A methionine on a helix of the small ribosomal subunit protein uS10 sits at the centre of this site, with an antibody Fv modelled around it. The structures and binding effects described here all come from computation, and none is an experimental result.

Target sequence: MSLASRRKVRIRLYGTNPADLDQVAREIVDLAKKMGVAVRGPIPLPTKRLMVTVRRAPSGQGYHTFDHWELRISKRLIDIEASERVLRRLMTIRVPDTVKIELQLI

Starting Fv: VH: EVQLVQSGAEVKKPGASVKVSCKASGYTSNIVAMHWVRQAPGQGLEWIGYILPIIDYTTYRRKFQGRVTMTADTSTSTVYMELSSLRSEDTAVYYCARDDNRRSITLAFAYWGQGTLVTVSS VL: DVQVTQSPSSLSASVGDRVTITCRSSQSLINDDGINDLSWYLHKPGKAPQLLIYEASTRASGVPDRFSGSGSGTDFTLTISSLQPEDFATYYCQQYDETPYTFGQGTKVEIK

Structure prediction before any mutation:
Amino acid sequence: MSLASRRKVRIRLYGTNPADLDQVAREIVDLAKKMGVAVRGPIPLPTKRLMVTVRRAPSGQGYHTFDHWELRISKRLIDIEASERVLRRLMTIRVPDTVKIELQLI
Amino acid sequence: EVQLVQSGAEVKKPGASVKVSCKASGYTSNIVAMHWVRQAPGQGLEWIGYILPIIDYTTYRRKFQGRVTMTADTSTSTVYMELSSLRSEDTAVYYCARDDNRRSITLAFAYWGQGTLVTVSS
Amino acid sequence: DVQVTQSPSSLSASVGDRVTITCRSSQSLINDDGINDLSWYLHKPGKAPQLLIYEASTRASGVPDRFSGSGSGTDFTLTISSLQPEDFATYYCQQYDETPYTFGQGTKVEIK
């Protein structure tokens, strides 16, 4: 795959800790500004909410009750100019374990 | 901790091709490049190029352009380096190498495979 | 291409000696963040190279205190403050500021 055939790298960030997401997003935007390359975002996307309903352990109780647990997945989108310079700088970004990153050439 | 395990030694004739694999295990990030470095007998270390598997982007040192191909299988965390039109001077130990995912060791080769000896002889 | 040149190409020293190896680059290795993109490796026959120093002066994890790196821009130094028997090896500097990444020619350190 050749970078000459593409114009942008689309970066998707996912995680359950919005502070970590925003830190990574800020680092990406800051490197783009230092390099003088076009950047769009960070664009917050709708938070995905995952619900798990479990029966409460009925230790000593004679009836059923339920607990609800919610996992929130925050999302951010960044588009940045595609070049070898940009890719080399993206490889310098520290991505904490709480953040999933996906890249796509578009 | 990241570990890099390479395929075994190869003996080839001039004009043939060789394909060396490098499988990563442990913690990894999608945006980390895998580099290839070789050392011919009595010679120093020589960088060949890298592949960035997340977008299948490759860069090769000019002397290898046209003879080297790097590919990745992200499902098995394995990268491959294929060198074609082998010559006797391609006899070397071939290493895969990568940086640490931490910012402070970016692009410096913190992790190395054990090396793969490729011998090209008549 | 950026060239890096090491000096000396070889040296002999005794256990306990202070050893200094230099690396010179054909252009400045200071990146956009003001950090020097230079690393040092130790390489023994039959083993993979080992990262000693990165960013010119930062010691990699698990590397003994006797190894230190210094320098900036185009001139860099690796110092071994008190040579140990296990330090018999070939040492390489490497620039990673610009592709193609390049290694120095190597410095072979022999124990008397």
């Amino acid at each position: 795959m050749s970078l000459a055939s593409r114009r942008k790298v689309r970066i998707r960030l996912y995680g359950t800790n919005p502070a970590d997401l925003d830190q990574v997003a800020r680092e990406i935007v800051d490197l783009a500004k230092k390099m003088g390359v076009a950047v769009r975002g960070p664009i917050p996307l709708p938070t995905k909410r995952l619900m798990v309903t479990v029966r409460r352990a009925p230790s000593g109780q004679g009836y059923h009750t339920f607990d609800h647990w919610e996992l929130r997945i925050s999302k951010r989108l960044i588009d940045i100019e595609a070049s070898e310079r940009v890719l080399r700088r993206l490889m310098t970004i520290r991505v904490p374990d709480t953040v999933k990153i996906e890249l796509q050439l578009i | 901790e990241v570990q890099l395990v390479q395929s075994g030694a190869e003996v080839k004739k001039p004009g043939a091709s060789v394909k060396v694999s490098c499988k990563a295990s442990g913690y990894t990030s999608n945006i980390v490049a895998m580099h290839w470095v070789r050392q011919a007998p009595g010679q120093g270390l020589e960088w060949i190029g890298y592949i960035l598997p997340i977008i299948d982007y490759t860069t090769y040192r000019r002397k290898f352009q046209g003879r080297v191909t790097m590919t990745a299988d992200t499902s098995t965390s394995t990268v491959y380096m294929e060198l074609s039109s082998l010559r006797s001077e391609d006899t070397a130990v071939y290493y895969c190498a990568r940086d640490d995912n931490r910012r402070s060791i970016t692009l410096a080769f913190a992790y190395w495979g054990q090396g793969t000896l490729v011998t090209v002889s008549s | 291409d950026v060239q890096v040149t090491q000096s000396p190409s070889s040296l002999s020293a005794s256990v306990g000696d202070r050893v200094t190896i230099t690396c010179r680059s054909s252009q400045s290795l200071i990146n956009d963040d003001g950090i020097n993109d230079l690393s040092w490796y130790l390489h023994k026959p039959g083993k993979a190279p080992q990262l000693l120093i990165y960013e010119a002066s930062t010691r990699a994890s698990g590397v003994p205190d006797r190894f230190s790196g210094s320098g900036s821009g185009t001139d860099f130094t690796l110092t071994i403050s008190s040579l140990q028997p296990e330090d018999f090896a070939t040492y390489y500097c490497q620039q990673y500021d610009e592709t193609p990444y390049t290694f120095g020619q190597g410095t072979k350190v022999e124990i008397k």

Numbering runs sequentially along each chain, not by an antibody scheme. Antibody residues are labelled heavy or light, and unlabelled residues belong to the target.

That methionine, M91, initially meets heavy I31, A33, Y50, L52 and L107. Beside it, heavy CDR-H2 covers L87, L103 and L105, while the light chain faces the charged K34, E84, R88 and R89. Each round is compared with the reference, the best design so far.

## Round 1: heavy I54R

What heavy I54R does to predicted binding is reduce it. The isoleucine rests against E102 and L103, whereas the arginine variant cannot be placed reliably. Arginine might seem a good partner for E102, but the nonpolar contact with L103 probably matters more.

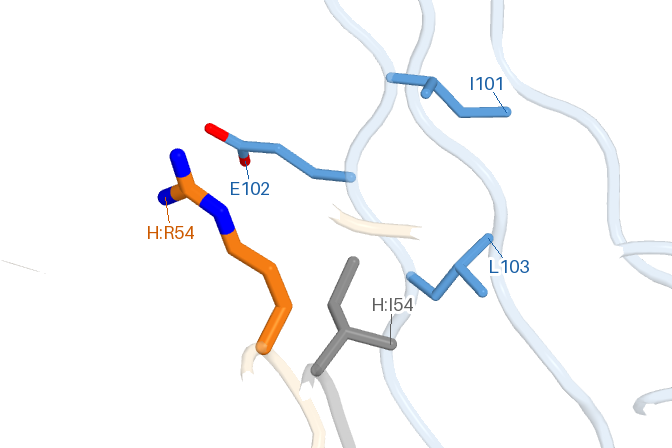
Heavy I54R, with the old side chain in gray, the new one in orange, and target I101, E102 and L103 in blue. These views use one predicted model apiece and draw its polar contacts as dashes; a bond that most other predictions lack is treated as absent in the text.

## Round 2: heavy Y57R

The change is heavy Y57R, and the modelled hold is looser. This CDR-H2 tyrosine lies against L3 and L87 and hydrogen-bonds to E84. Arginine could in principle pair with E84, but would likely cover the leucines less well. Its actual contacts are uncertain.

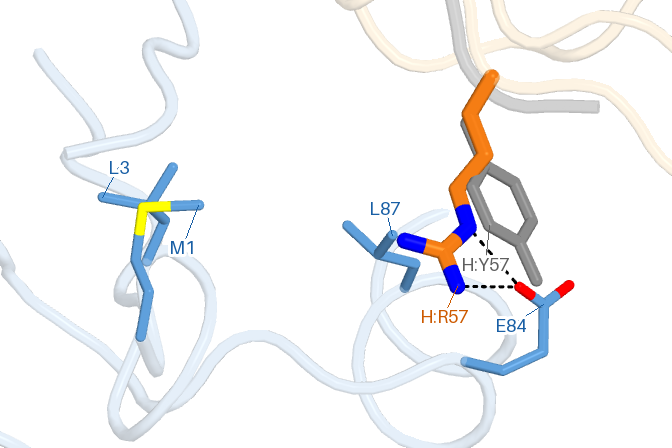
Heavy Y57R beside target M1, L3, E84 and L87.

## Round 3: heavy Y50F

With heavy Y50F applied, binding is expected to weaken. The tyrosine, also in CDR-H2, touches M91. Phenylalanine keeps the ring and drops only the hydroxyl, which suggests a role for that group, although neither the starting contacts nor the poorly defined variant structure reveals one.

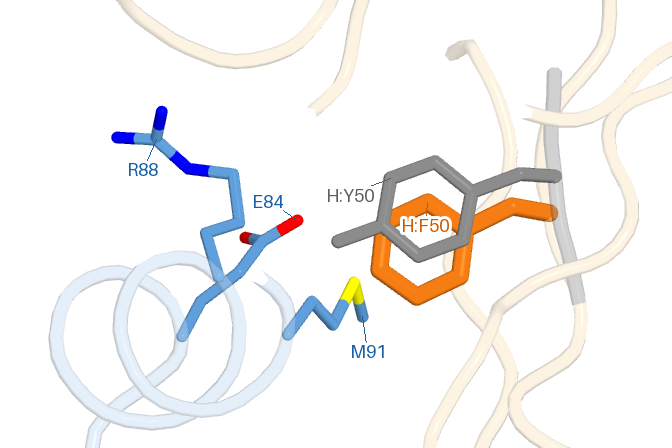
Heavy Y50F near target E84, R88 and M91.

## Round 4: heavy Y57D

Relative to the reference, heavy Y57D lowers predicted binding. The variant has no dependable placement, but aspartate looks too short and polar to cover L3 and L87. It would also bring a negative charge toward E84, the tyrosine's hydrogen-bond partner.

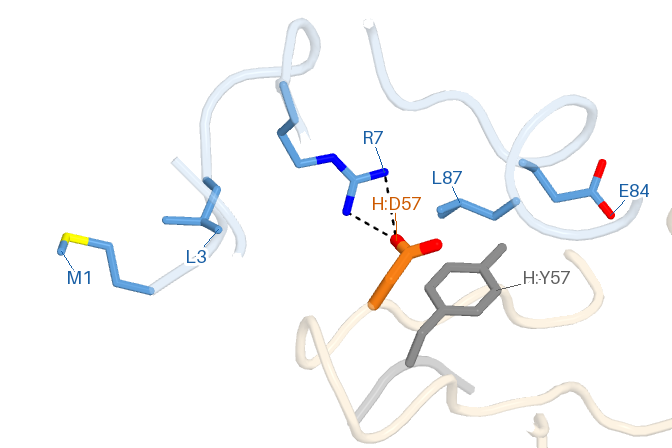
Heavy Y57D with target L3, R7, E84 and L87.

## Round 5: heavy R103S

Heavy R103S leaves the modelled hold neither tighter nor looser, so the reference stays. This CDR-H3 arginine only grazes R94, and where the serine settles is unclear. There seems to be little interaction to lose.

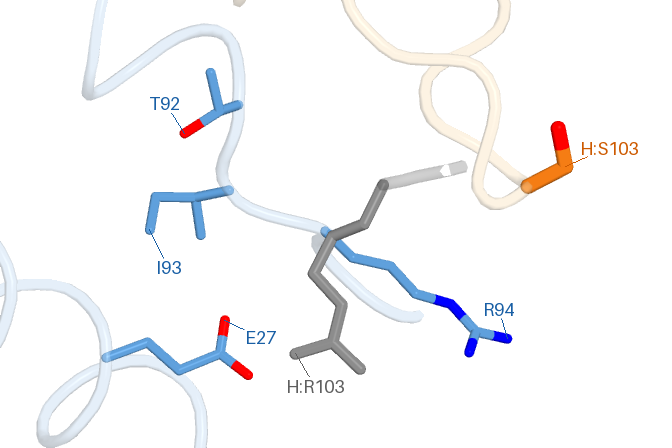
Heavy R103S, overlaid on the reference pose, near target E27, T92 and R94.

## Round 6: heavy I31M

With heavy I31M, binding is predicted to fall. The CDR-H1 isoleucine nestles among L90, M91, I101 and L103. Methionine is also hydrophobic but yields no trustworthy arrangement, so this patch may prefer a compact, branched side chain to a long, flexible one.

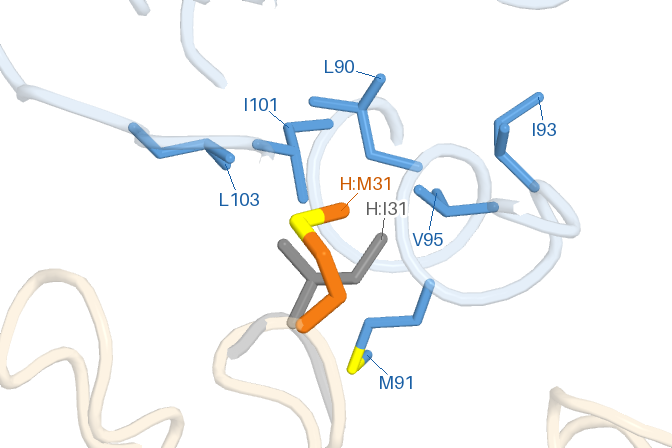
Heavy I31M among target L90, M91, I101 and L103.

## Round 7: light D97E

What light D97E does to computed binding is essentially nothing, and it is not kept. Either residue at this CDR-L3 position hydrogen-bonds to R88 through its own backbone, which may explain the tolerance. Light Y101 loses its hydrogen bond to R88 at no evident net cost.

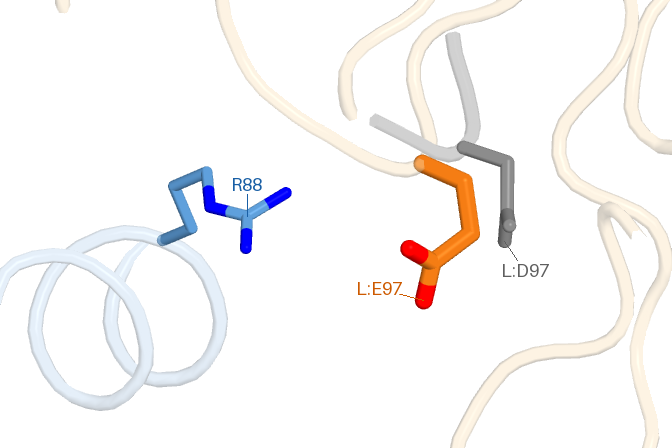
Light D97E beside target R88.

## Round 8: heavy Y57L

The change is heavy Y57L, and the predicted grip loosens. Leucine should suit L3 and L87, but it cannot hydrogen-bond to E84, and its placement is unresolved. With arginine and aspartate also falling short, the position appears to favor tyrosine's combination of a broad ring and a polar tip.

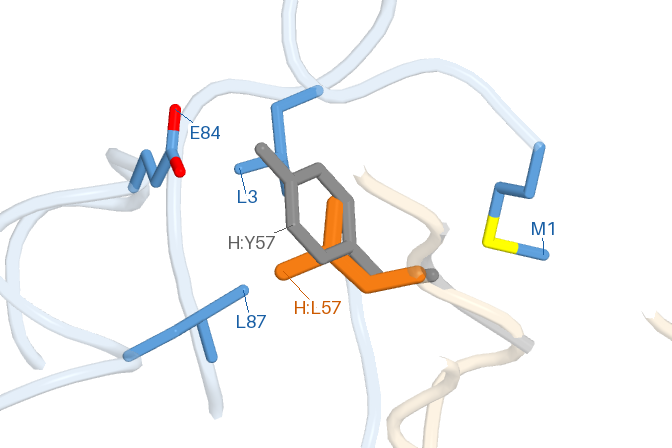
Heavy Y57L, overlaid on the reference pose, with target L3, E84 and L87.

## Round 9: heavy L52I

With heavy L52I in place, expected binding is reduced. The CDR-H2 leucine sits against M91. Moving the branch point toward the backbone may spoil that fit, though the variant's geometry is too uncertain to tell. The starting design remains the reference.

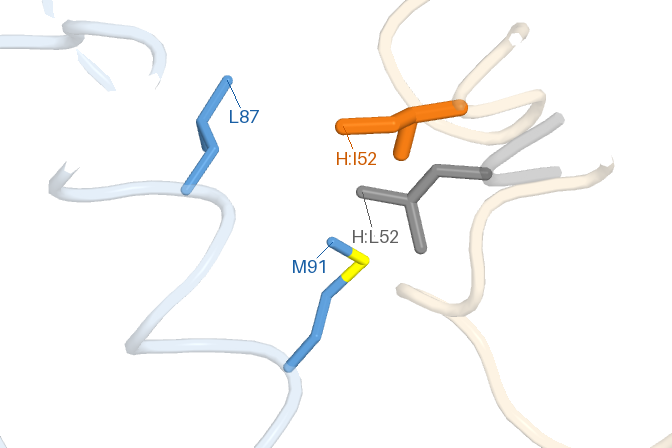
Heavy L52I next to target L87 and M91.

## Round 10: heavy I105R

What heavy I105R does to predicted binding is improve it greatly, and the variant becomes the reference. The CDR-H3 isoleucine has no lasting contact with the target. Arginine forms a salt bridge with E27 and lies along R94, apparently gaining more than the nearby like charge costs.

Elsewhere in the loop, heavy N101 gains a hydrogen bond to the M91 backbone and heavy R102 a salt bridge with target D97, while heavy T106 leaves T92. Light Y101 trades its hydrogen bond to R88 for packing. The benefit may therefore reflect a better-seated loop as well as the new charge pair.

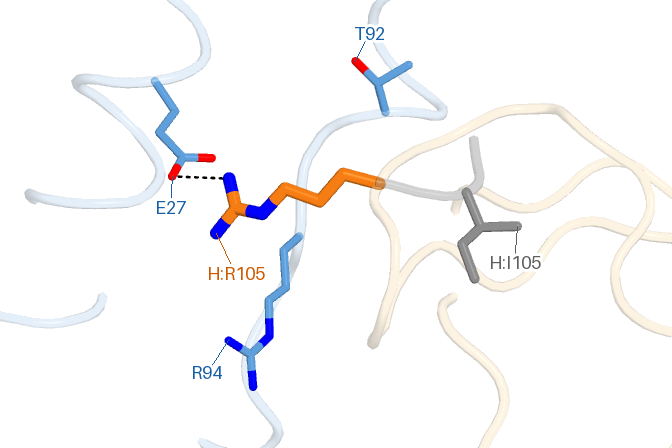
Heavy I105R with target E27, T92 and R94, the old binder overlaid on the new pose.

## Round 11: heavy R102Y

The change is heavy R102Y, and the computed hold is looser. The salt bridge to target D97 gives way to a tyrosine resting on R94. Heavy Y57 gains contacts with M1 and E84, and heavy N101 with M91, while heavy L52 loses touch with L87. The charge pair seems to be worth more than its replacements.

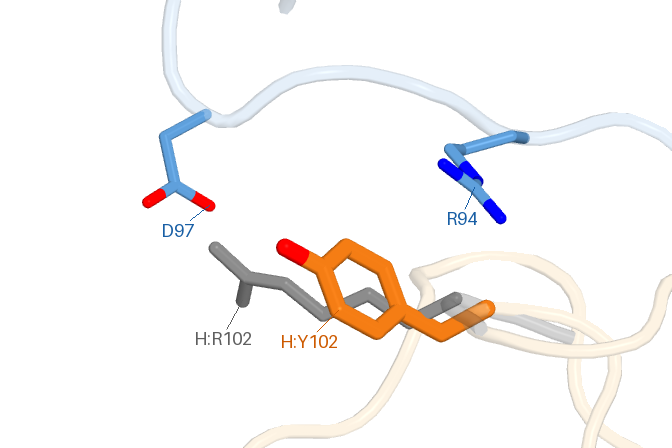
Heavy R102Y beside target R94 and D97.

## Round 12: light T99A

With light T99A applied, binding is predicted to decline. In the reference, this CDR-L3 threonine only brushes E84 and R88, and alanine retains just the faint touch on E84. Light D37 gains a salt bridge to R88 and light Y101 a hydrogen bond to E84, so the contacts do not readily explain the loss.

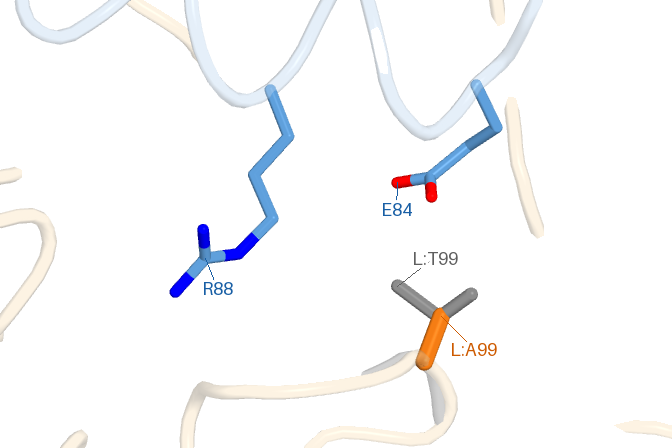
Light T99A near target E84 and R88.

## Round 13: light D32E

Light D32E improves predicted binding and joins heavy I105R in the reference. The CDR-L1 aspartate already forms salt bridges with R85 and R89. Glutamate keeps them and, being a methylene longer, also reaches K34 and M35.

Nearby, the light Y96 backbone gains a hydrogen bond to R88, and light D97 engages R85 through both its backbone and a salt bridge. The extra reach plausibly lets the light chain settle more closely against this basic surface.

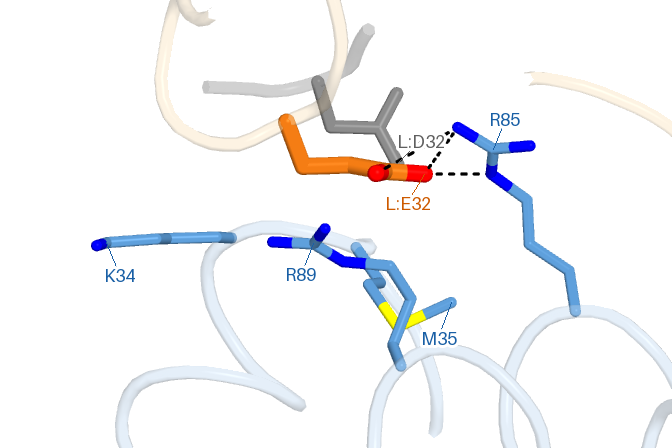
Light D32E among target K34, M35, R85 and R89.

## Round 14: heavy L107W

The change is heavy L107W, and the modelled hold is far looser. This CDR-H3 leucine fits against R88, M91 and T92. Tryptophan keeps R88 and M91 but loses T92, while heavy Y50 loses its packing with R88 and M91, and heavy Y57 with E84. The bulky ring probably disrupts the fit of its neighbours at the centre of the interface.

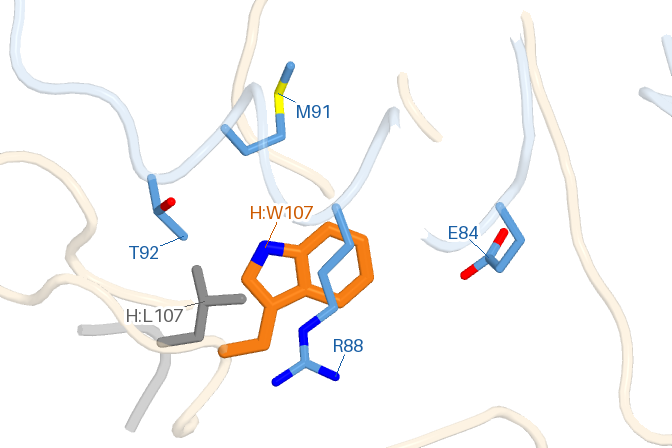
Heavy L107W with target E84, R88, M91 and T92.

## Round 15: heavy D99R

With heavy D99R, binding is expected to drop. The CDR-H3 aspartate makes no persistent target contact, whereas arginine hydrogen-bonds to the M91 backbone. However, heavy N101 loses its own bond to that backbone, and heavy Y50 no longer lies against E84 and R88. Although heavy I54 picks up E102, the arginine seems to displace more than it adds.

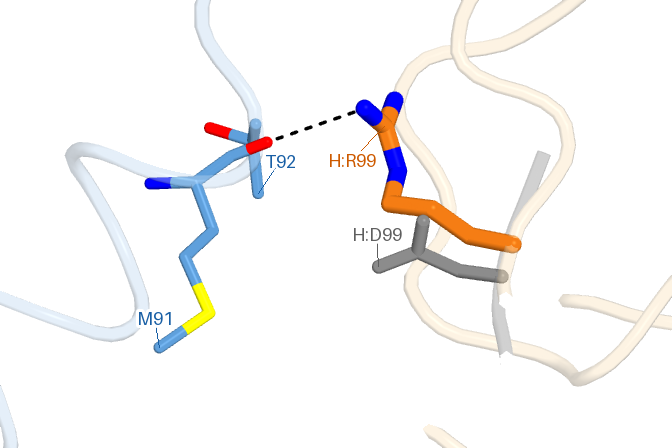
Heavy D99R near target M91 and T92.

## Round 16: heavy Y50K

What heavy Y50K does to predicted binding is reduce it sharply. In the current reference, the tyrosine hydrogen-bonds to E84 and lies against E84, R88 and M91. Lysine offers only a salt bridge to E84.

Heavy Y57 and T59 gain hydrogen bonds to E84, and light D37 pairs with R88. Meanwhile, light T99 loses its bond to E84 and its contact with R88, and light E32 leaves K34. Taken with the phenylalanine result, this suggests that both ring and hydroxyl matter.

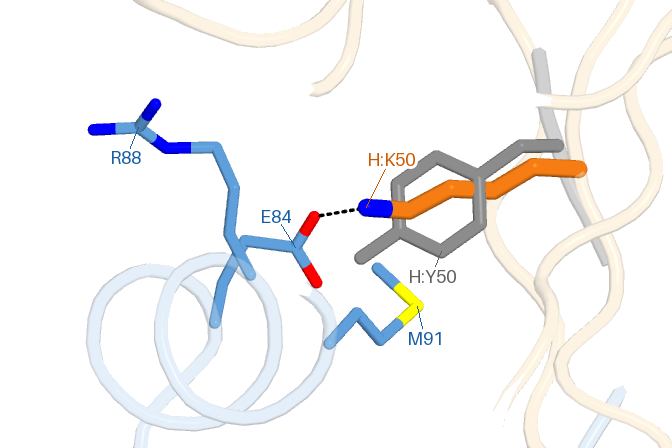
Heavy Y50K beside target E84, R88 and M91.

## What the target favors

The best design overall carries heavy I105R and light D32E. It is predicted to bind far better than the start, with moderate confidence in the modelled interface.

Final Fv: VH: EVQLVQSGAEVKKPGASVKVSCKASGYTSNIVAMHWVRQAPGQGLEWIGYILPIIDYTTYRRKFQGRVTMTADTSTSTVYMELSSLRSEDTAVYYCARDDNRRSRTLAFAYWGQGTLVTVSS VL: DVQVTQSPSSLSASVGDRVTITCRSSQSLINEDGINDLSWYLHKPGKAPQLLIYEASTRASGVPDRFSGSGSGTDFTLTISSLQPEDFATYYCQQYDETPYTFGQGTKVEIK

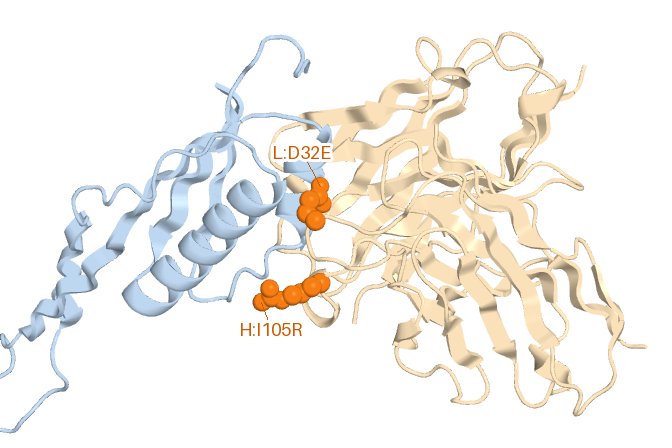
The whole final complex, with the target in pale blue, the binder in pale orange, and heavy R105 and light E32 as orange spheres.

The predictions favor a closely fitted hydrophobic centre over M91, L87 and L103, with isoleucines at heavy 31 and 54 and leucines at heavy 52 and 107. Heavy A33 and I55 also line this patch but are untested. At heavy 50 and 57, where the nonpolar surface meets E84, tyrosine outranks every alternative tried.

Around the centre, the models favor complementary charges with enough reach. That means arginines at heavy 105 and 102 for target E27 and D97, and glutamate at light 32 for R85 and R89, alongside the acidic light D33 and D97. Threonine is preferred to alanine at light 99, while heavy 103 tolerates serine and light 97 tolerates glutamate.

The predictions argue against replacing the central packing residues with charged ones, reshaping heavy 31 or 52, putting a bulky ring at heavy 107, or placing arginine at heavy 99. A new polar contact appears to be a poor trade when it disturbs the packing around M91.